# Fitting an antibody to a charged helical surface

How do you grip a surface where oily side chains sit among charges? This site on a helix-turn-helix domain protein mixes leucine, isoleucine and valine with aspartate and lysine. A binder has to cover the nonpolar patches while offering partners to the polar groups it takes away from water.

The target sequence is: MKYNEILRKERKKRNIKVKDLAEVLNVKEDTYYKYEQGKNEPDLDTMIKLADYYNVSMDYISGRYEDKRNKDT

The starting antibody Fv is: VH: QVQLVQSGAEVKKPGSSVKVSCKASGYTFTRRLINWVRQAPGQGLEWMGRVYAGSGYTDYAEKFKKRVTITADKSTSTAYMELSSLRSEDTAVYYCARVEGILLAPAYWGQGTLVTVSS VL: EIVLTQSPDFQSVTPKEKVTITCSANSALNIVYWYQQKPDQSPKLWVHGKKPADSGVPSRFSGSGSGTDFTLTINSLEAEDAATYYCHHDYKSSATFGGGTKVEIK

The two are predicted to dock like this:
Amino acid sequence: MKYNEILRKERKKRNIKVKDLAEVLNVKEDTYYKYEQGKNEPDLDTMIKLADYYNVSMDYISGRYEDKRNKDT
Amino acid sequence: QVQLVQSGAEVKKPGSSVKVSCKASGYTFTRRLINWVRQAPGQGLEWMGRVYAGSGYTDYAEKFKKRVTITADKSTSTAYMELSSLRSEDTAVYYCARVEGILLAPAYWGQGTLVTVSS
Amino acid sequence: EIVLTQSPDFQSVTPKEKVTITCSANSALNIVYWYQQKPDQSPKLWVHGKKPADSGVPSRFSGSGSGTDFTLTINSLEAEDAATYYCHHDYKSSATFGGGTKVEIK
């Protein structure tokens, strides 16, 4: 599963609105939608913030360890 | 019961280095950003940088970039801030602060560590 | 890098009166955060954008604004609100604080 599919999955699972997430990431809603569509890749800073936001590892959210939460805990 | 417990106060000479520790407990250390913020006596808050504990990724304020090193030790759940080439204007209270994910802002602060730089 | 300019530096305000603190950014932001700090204490996250950061923050505190101009409001000042307030932002790989606003009880 690619990063964009993981981002969509985690947001949908938590019933989070794009408006609210884009606000705290300090990006426009359209920019965030493009992350979930795979049209624009988030920079490393944004990916780390998303991992923190969802309380998941960077390995998971980047697509390295699908369905694993945290191998480093 | 997130806790951040910092190392004790230090007195340093100009030109030396200081390394402040921040022991974290009550959460998954590797999933969170930790910021370092300082405050000189009678002055405002100054962001120094941050570390993502899971990977060791860091961001530094331009002002400190050449003198600060921020690290995280996963085995002890401890973040560190080391400031080199100390000057008298580096006298300050140094804070670590953990980001709260749904806010994406520092929400849990250590008690602060006074570093005094004097000859 | 984003610069946050707070105004005023200092206010002495009669209890029960309204306090307004401004934070101006040199670039447009979606959100700023407000911190409260009392003497000899760590800063506390107080207002997240427009709302109190958690249930421990009194409802008399609120934030407003968008773009480059943001305001913290205390609609009826209480004695325990005497503190210094900082605005803060995090954008890309950088974060910063405003210079602070000290609020005292007159």

All structures and binding effects here are predicted by computation, not measured. Residues are numbered sequentially along each chain, without an antibody numbering scheme. Each candidate is built on and compared with the template, the best design so far.

## The CDR3 loops and the rim

What happens with heavy-chain G54->N and light-chain K92->W? Predicted binding is sharply reduced, and the complex cannot be reliably placed. In the template, G54 grazes target D72, and the K92 backbone hydrogen-bonds to target K49. Tryptophan keeps that backbone, so its bulk, or the loss of glycine's flexibility, may be responsible.

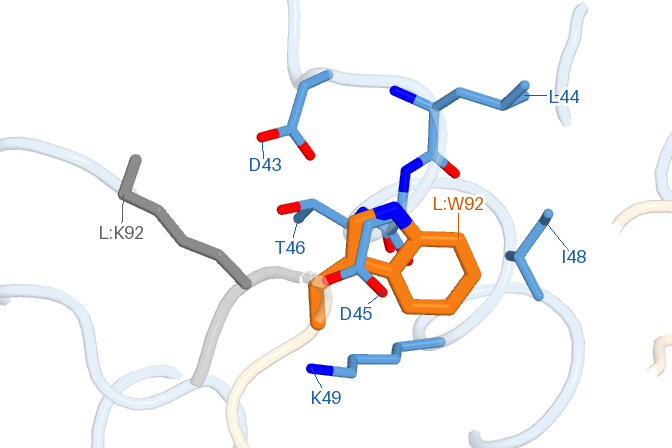
Light-chain K92->W overlaid on the template's pose near target D45 and K49, with the old side chain gray, the new orange and the target blue. The close-ups each come from a single predicted structure, whose polar contacts are dashed; only those that persist from model to model count as bonds in the text.

How does heavy-chain I102->P fare in CDR-H3? It comes out ahead in the prediction and becomes the template. Both residues only brush target V24 and Y53, so contacts do not explain the gain. Proline restricts the backbone and may hold the loop in a useful shape.

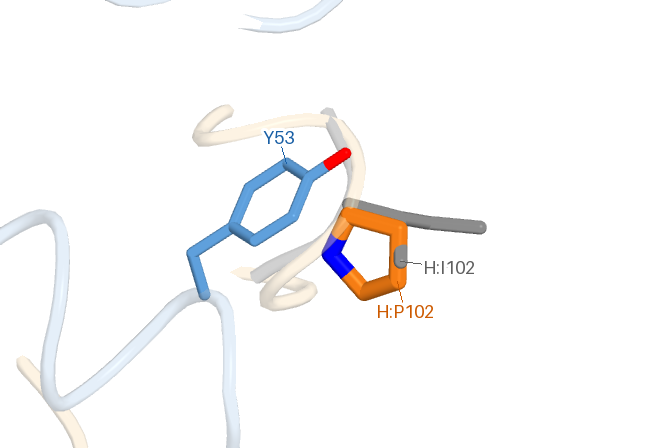
Heavy-chain I102->P beside target Y53.

What about heavy-chain L104->F with light-chain D90->Y? The pair is predicted to be very damaging, leaving the binding mode uncertain. L104 nestles among target V24, L25, K49 and Y53, while D90 forms a salt bridge with that same lysine. The rings could crowd this spot, and tyrosine cannot supply the negative charge.

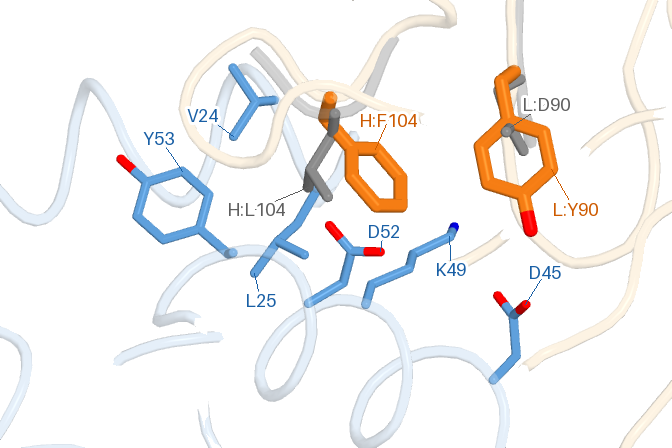
Heavy-chain L104->F and light-chain D90->Y around target V24, K49 and Y53.

What follows from heavy-chain T30->L and light-chain Y33->I? They are expected to hurt badly. Position 30 trades a hydrogen bond to target D72 for simple packing, and position 33 loses its faint touch on target V24. Either change could be the cause.

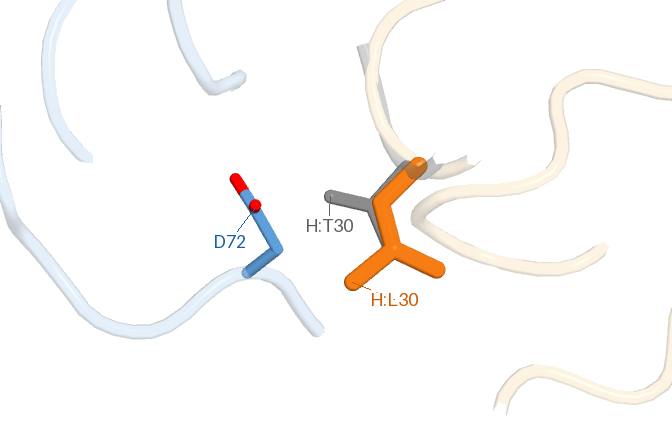
Heavy-chain T30->L beside target D72.

## The heavy chain over the target's helices

Can heavy-chain L33->N work in CDR-H1? It is predicted to diminish binding greatly, and no dependable pose emerges. Leucine rests on target I48 while its backbone hydrogen-bonds to target D52. Asparagine is similar in size but polar, which suggests that this spot needs a hydrophobic side chain.

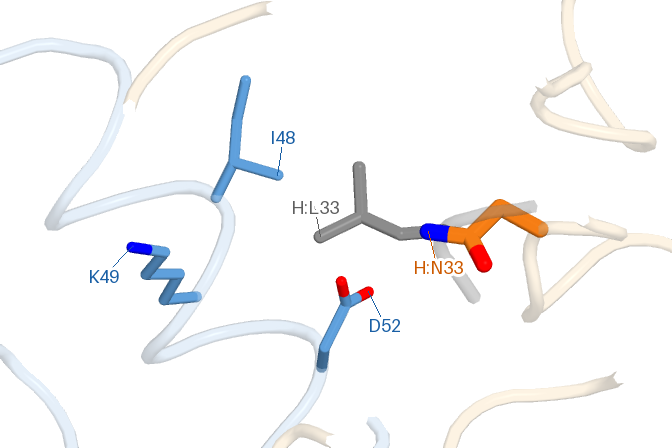
Heavy-chain L33->N near target I48, K49 and D52.

And heavy-chain Y52->T, in CDR-H2? This candidate falls far behind in the prediction, with its placement unresolved. The tyrosine ring covers target I48 and M58, and threonine is probably too short to span that nonpolar patch.

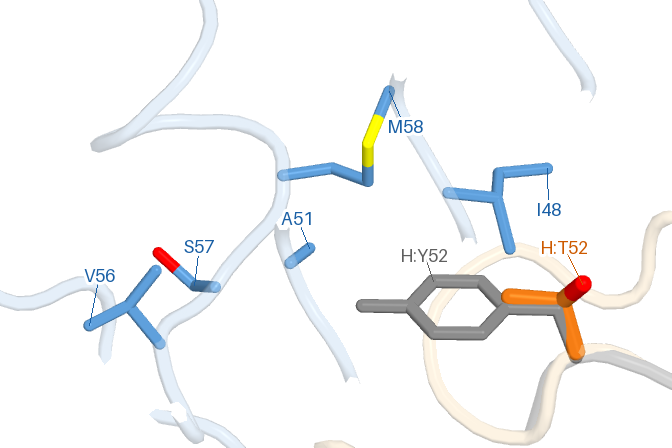
Heavy-chain Y52->T overlaid on the template's pose near target I48 and M58.

How do heavy-chain R32->Y and D59->S perform? Predicted binding is greatly reduced. Serine removes a negative charge near target D45, which ought to be welcome. Tyrosine, though, gives up arginine's salt bridge and hydrogen bond to target D52, instead lying against it and hydrogen-bonding to target N55. Heavy-chain R31 and V99 also lose packing. The missing positive charge is the likelier cause, although it is not isolated.

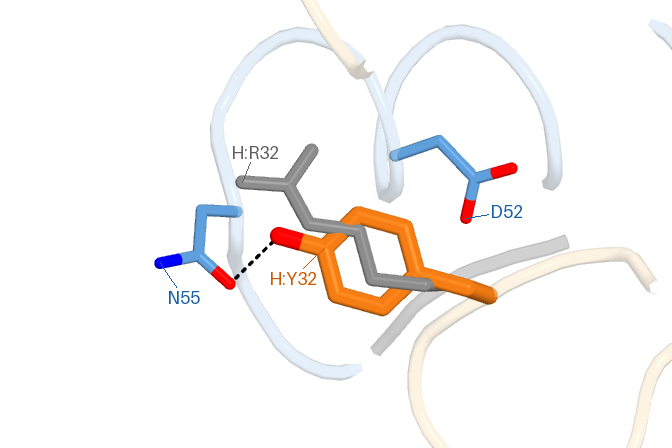
Heavy-chain R32->Y beside target D52 and N55.

What if CDR-H3 takes heavy-chain P102->N and L104->T? The combination is expected to hurt severely, and the model finds no convincing complex. It removes both the proline and the leucine seated between target V24 and Y53, so a looser loop and poorer nonpolar coverage are both plausible causes.

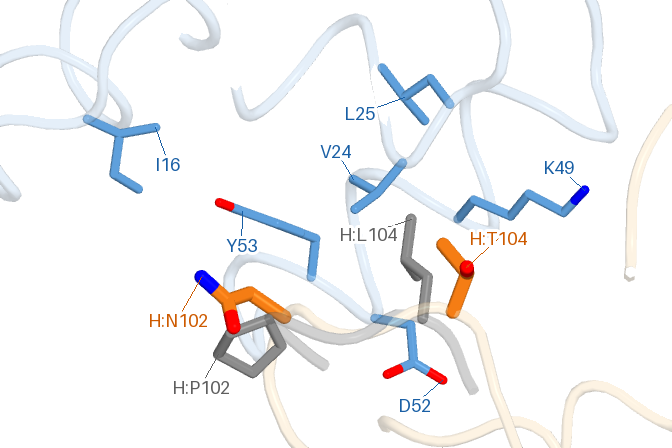
Heavy-chain P102->N and L104->T overlaid on the template's pose near target V24, L25 and Y53.

Is there room for heavy-chain G101->T? It is predicted to be highly damaging. Where glycine scarcely meets the target, threonine hydrogen-bonds to the backbone of target D52 and Y53 and leans on Y53, as heavy-chain P102 now does too. But heavy-chain V99 loses its contact with target D52. The loop may need glycine's small size or backbone freedom more than extra contacts.

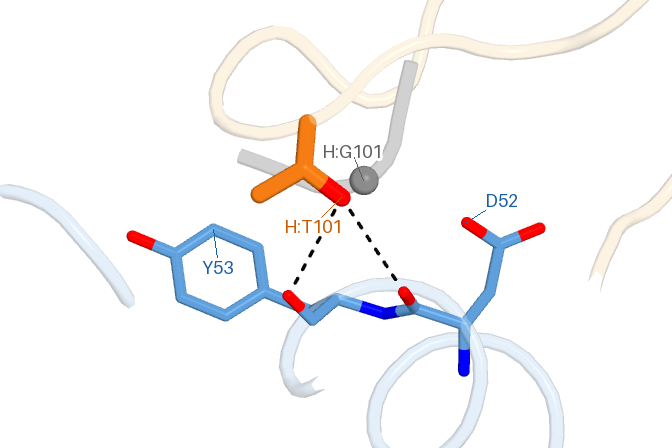
Heavy-chain G101->T beside target D52 and Y53.

What does heavy-chain L33->N do alongside Y57->S? The candidate again lands far behind in the prediction, without a trustworthy pose. Serine removes a ring lying on target L44 and I48, but L33->N already causes a large predicted loss alone, so we learn little about Y57.

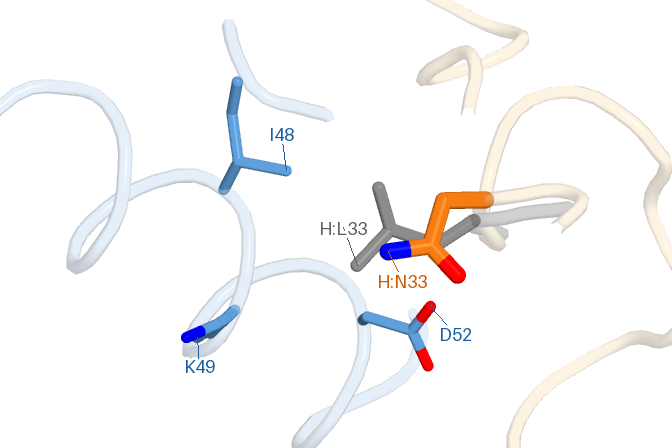
Heavy-chain L33->N overlaid on the template's pose near target I48 and D52.

## Around target N26 and N55

What comes of heavy-chain T30->V with light-chain Y91->H? Predicted binding is essentially unchanged, and the template stays. Valine touches target D72 without threonine's hydrogen bond. Histidine only skims target N26, where tyrosine sits snugly, and the light-chain K92 backbone loses its bond to target K49. These interactions seem dispensable, which shifts suspicion for the earlier T30->L result toward leucine's size or the accompanying light-chain Y33->I.

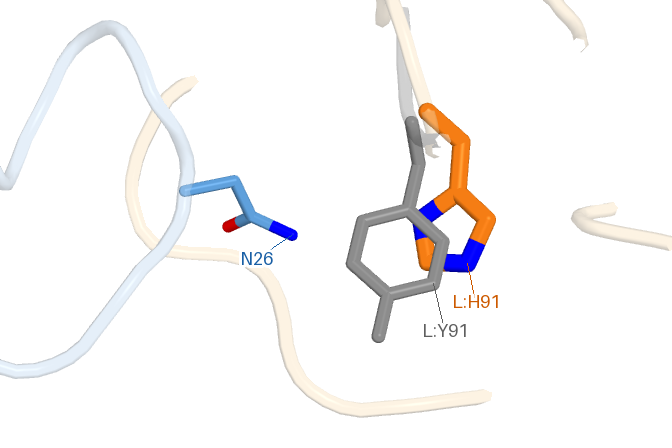
Light-chain Y91->H beside target N26.

How about heavy-chain R31->L and Y52->F? Predicted binding is improved, and both changes enter the template. Leucine gives up a salt bridge to target D72 and a hydrogen bond to the target N55 backbone, but extends packing from N55 and V56 to S57. Phenylalanine keeps target I48 and M58 and adds A51 and D52, which heavy-chain L33 now also presses against. Shedding polar groups may let this region fit more closely, though neither change can be credited alone.

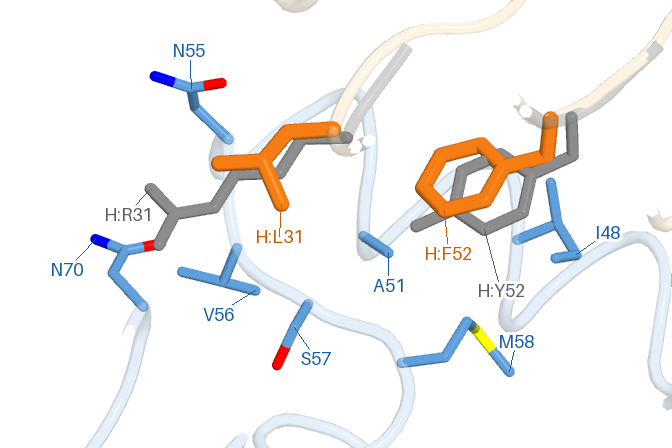
Heavy-chain R31->L and Y52->F near target I48, N55, V56, S57 and M58.

Where do heavy-chain R32->N and light-chain L29->I lead? They are predicted to diminish binding steeply, leaving the pose in doubt. L29 hardly reaches target N26, whereas R32 pairs with target D52. Short, neutral asparagine cannot make that salt bridge, so suspicion again falls on the lost charge.

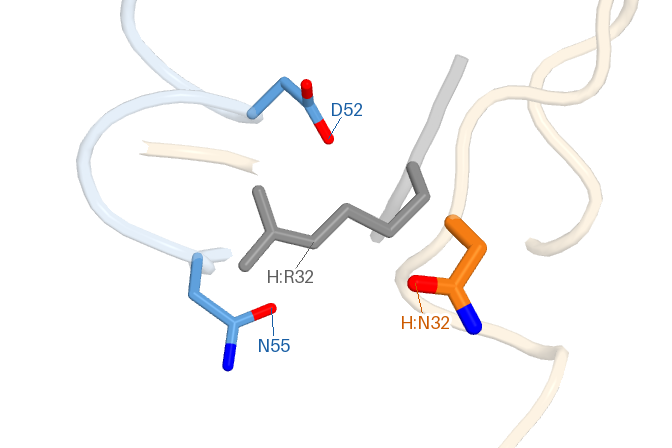
Heavy-chain R32->N near target D52 and N55.

## Around target D52 and V24

What does heavy-chain V99->L do at the base of CDR-H3? Predicted binding is strongly reduced, and no clear arrangement emerges. Valine sits against target D52, where heavy-chain R32 and L33 also converge. Even one more carbon may overcrowd this junction.

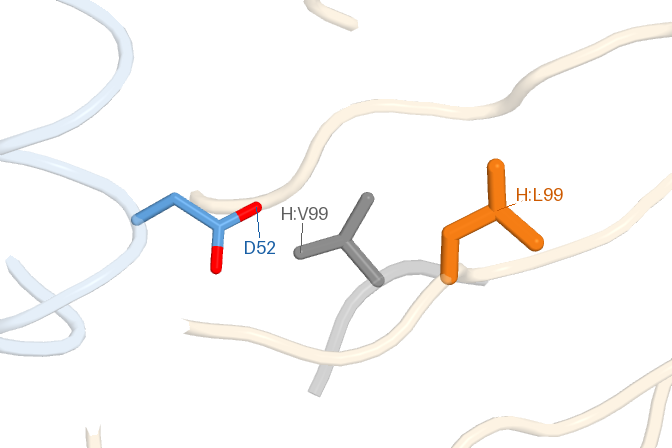
Heavy-chain V99->L overlaid on the template's pose beside target D52.

How do heavy-chain L33->I and light-chain L29->G compare? They come out far behind in the prediction, with no settled pose. Isoleucine stays hydrophobic but branches nearer the backbone, perhaps spoiling the fit against target I48 and D52. Alternatively, glycine could loosen the light-chain loop beside target N26.

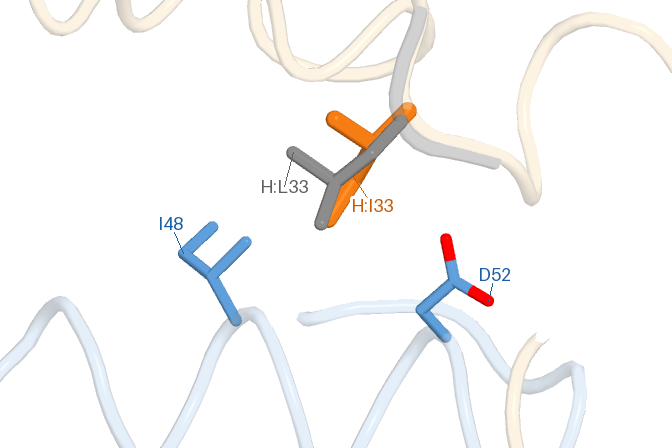
Heavy-chain L33->I overlaid on the template's pose near target I48 and D52.

What about light-chain I31->T and Y33->V in CDR-L1? The pair is expected to hurt considerably, and the complex is poorly defined. I31 lies against target E23, while Y33 just reaches target V24. Both replacements are smaller and may leave gaps. Light-chain Y33 has now been swapped in two large predicted losses, though never alone.

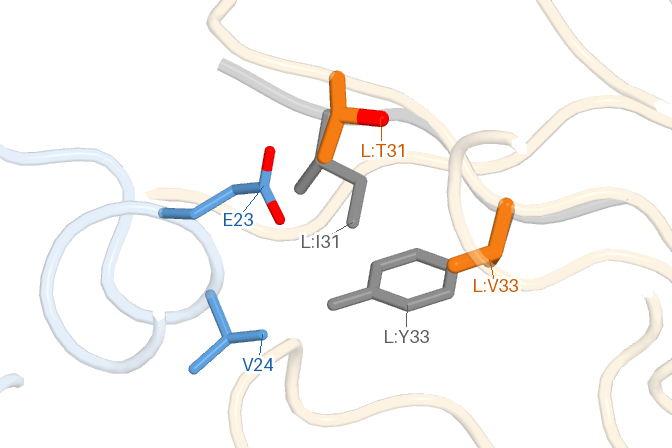
Light-chain I31->T and Y33->V overlaid on the template's pose near target E23 and V24.

What is the effect of heavy-chain P102->S? Predicted binding is reduced. Serine brushes target V24 and Y53 just as proline does, but light-chain H89 loses the packing it has on target N26 in the template. With isoleucine also behind proline, loop rigidity is a reasonable explanation.

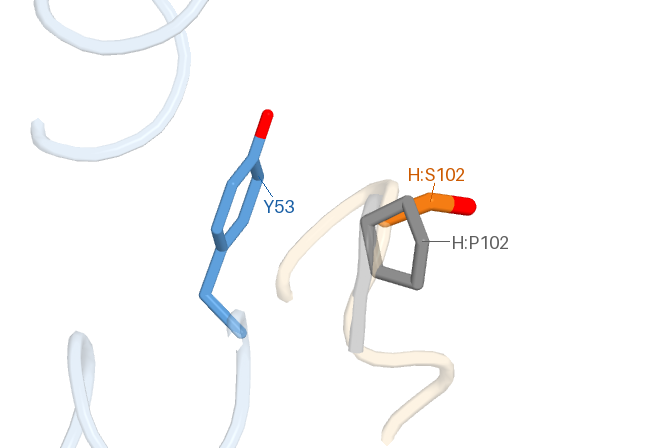
Heavy-chain P102->S beside target Y53.

And heavy-chain R32->K with light-chain H48->S? Together they are predicted to be advantageous, and both join the template. Lysine keeps the salt bridge to target D52 and the hydrogen bond to its backbone, while dropping the packing on target N55. Light-chain position 48, in the framework, makes no lasting target contact either way. The contacts do not explain the gain, but they fit the idea that position 32 needs a positive charge.

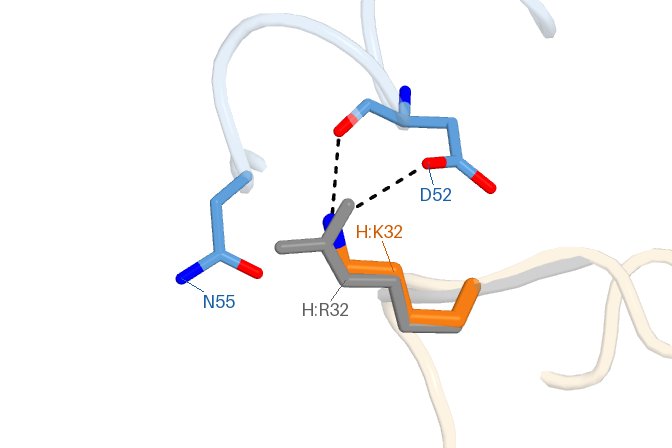
Heavy-chain R32->K beside target D52 and N55.

## What the target asks for

The best design carries heavy-chain R31->L, R32->K, Y52->F and I102->P, plus light-chain H48->S. It comes out far ahead of the start in the prediction, with a confidently modelled interface.

Its sequence is: VH: QVQLVQSGAEVKKPGSSVKVSCKASGYTFTLKLINWVRQAPGQGLEWMGRVFAGSGYTDYAEKFKKRVTITADKSTSTAYMELSSLRSEDTAVYYCARVEGPLLAPAYWGQGTLVTVSS VL: EIVLTQSPDFQSVTPKEKVTITCSANSALNIVYWYQQKPDQSPKLWVSGKKPADSGVPSRFSGSGSGTDFTLTINSLEAEDAATYYCHHDYKSSATFGGGTKVEIK

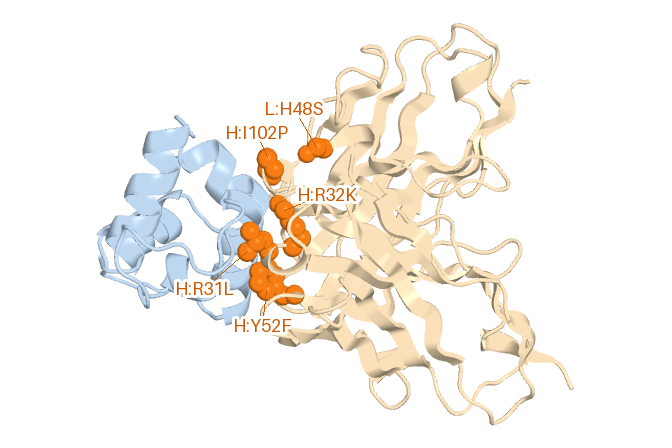
The final complex, with the target pale blue, the binder pale orange and side chains that differ from the start as orange spheres.

The predictions favor a close nonpolar fit flanked by paired charges. Target I48 and M58 are covered by heavy-chain L33 and an aromatic ring at 52, with heavy-chain Y57 extending to target L44. Heavy-chain L104 sits among target V24, L25 and Y53, and leucine is accepted at heavy-chain 31, beside target V56.

Target D52 appears to want lysine or arginine at heavy-chain 32. Heavy-chain R50 pairs with target D45, light-chain D90 with target K49, and light-chain N30 hydrogen-bonds to the target backbone around N26, though none of these three is tested alone.

In CDR-H3, the predictions favor compact V99, glycine at 101 and proline at 102. They argue against crowding that loop, putting small polar residues over the hydrophobic patch, or leaving target D52 without a positive partner.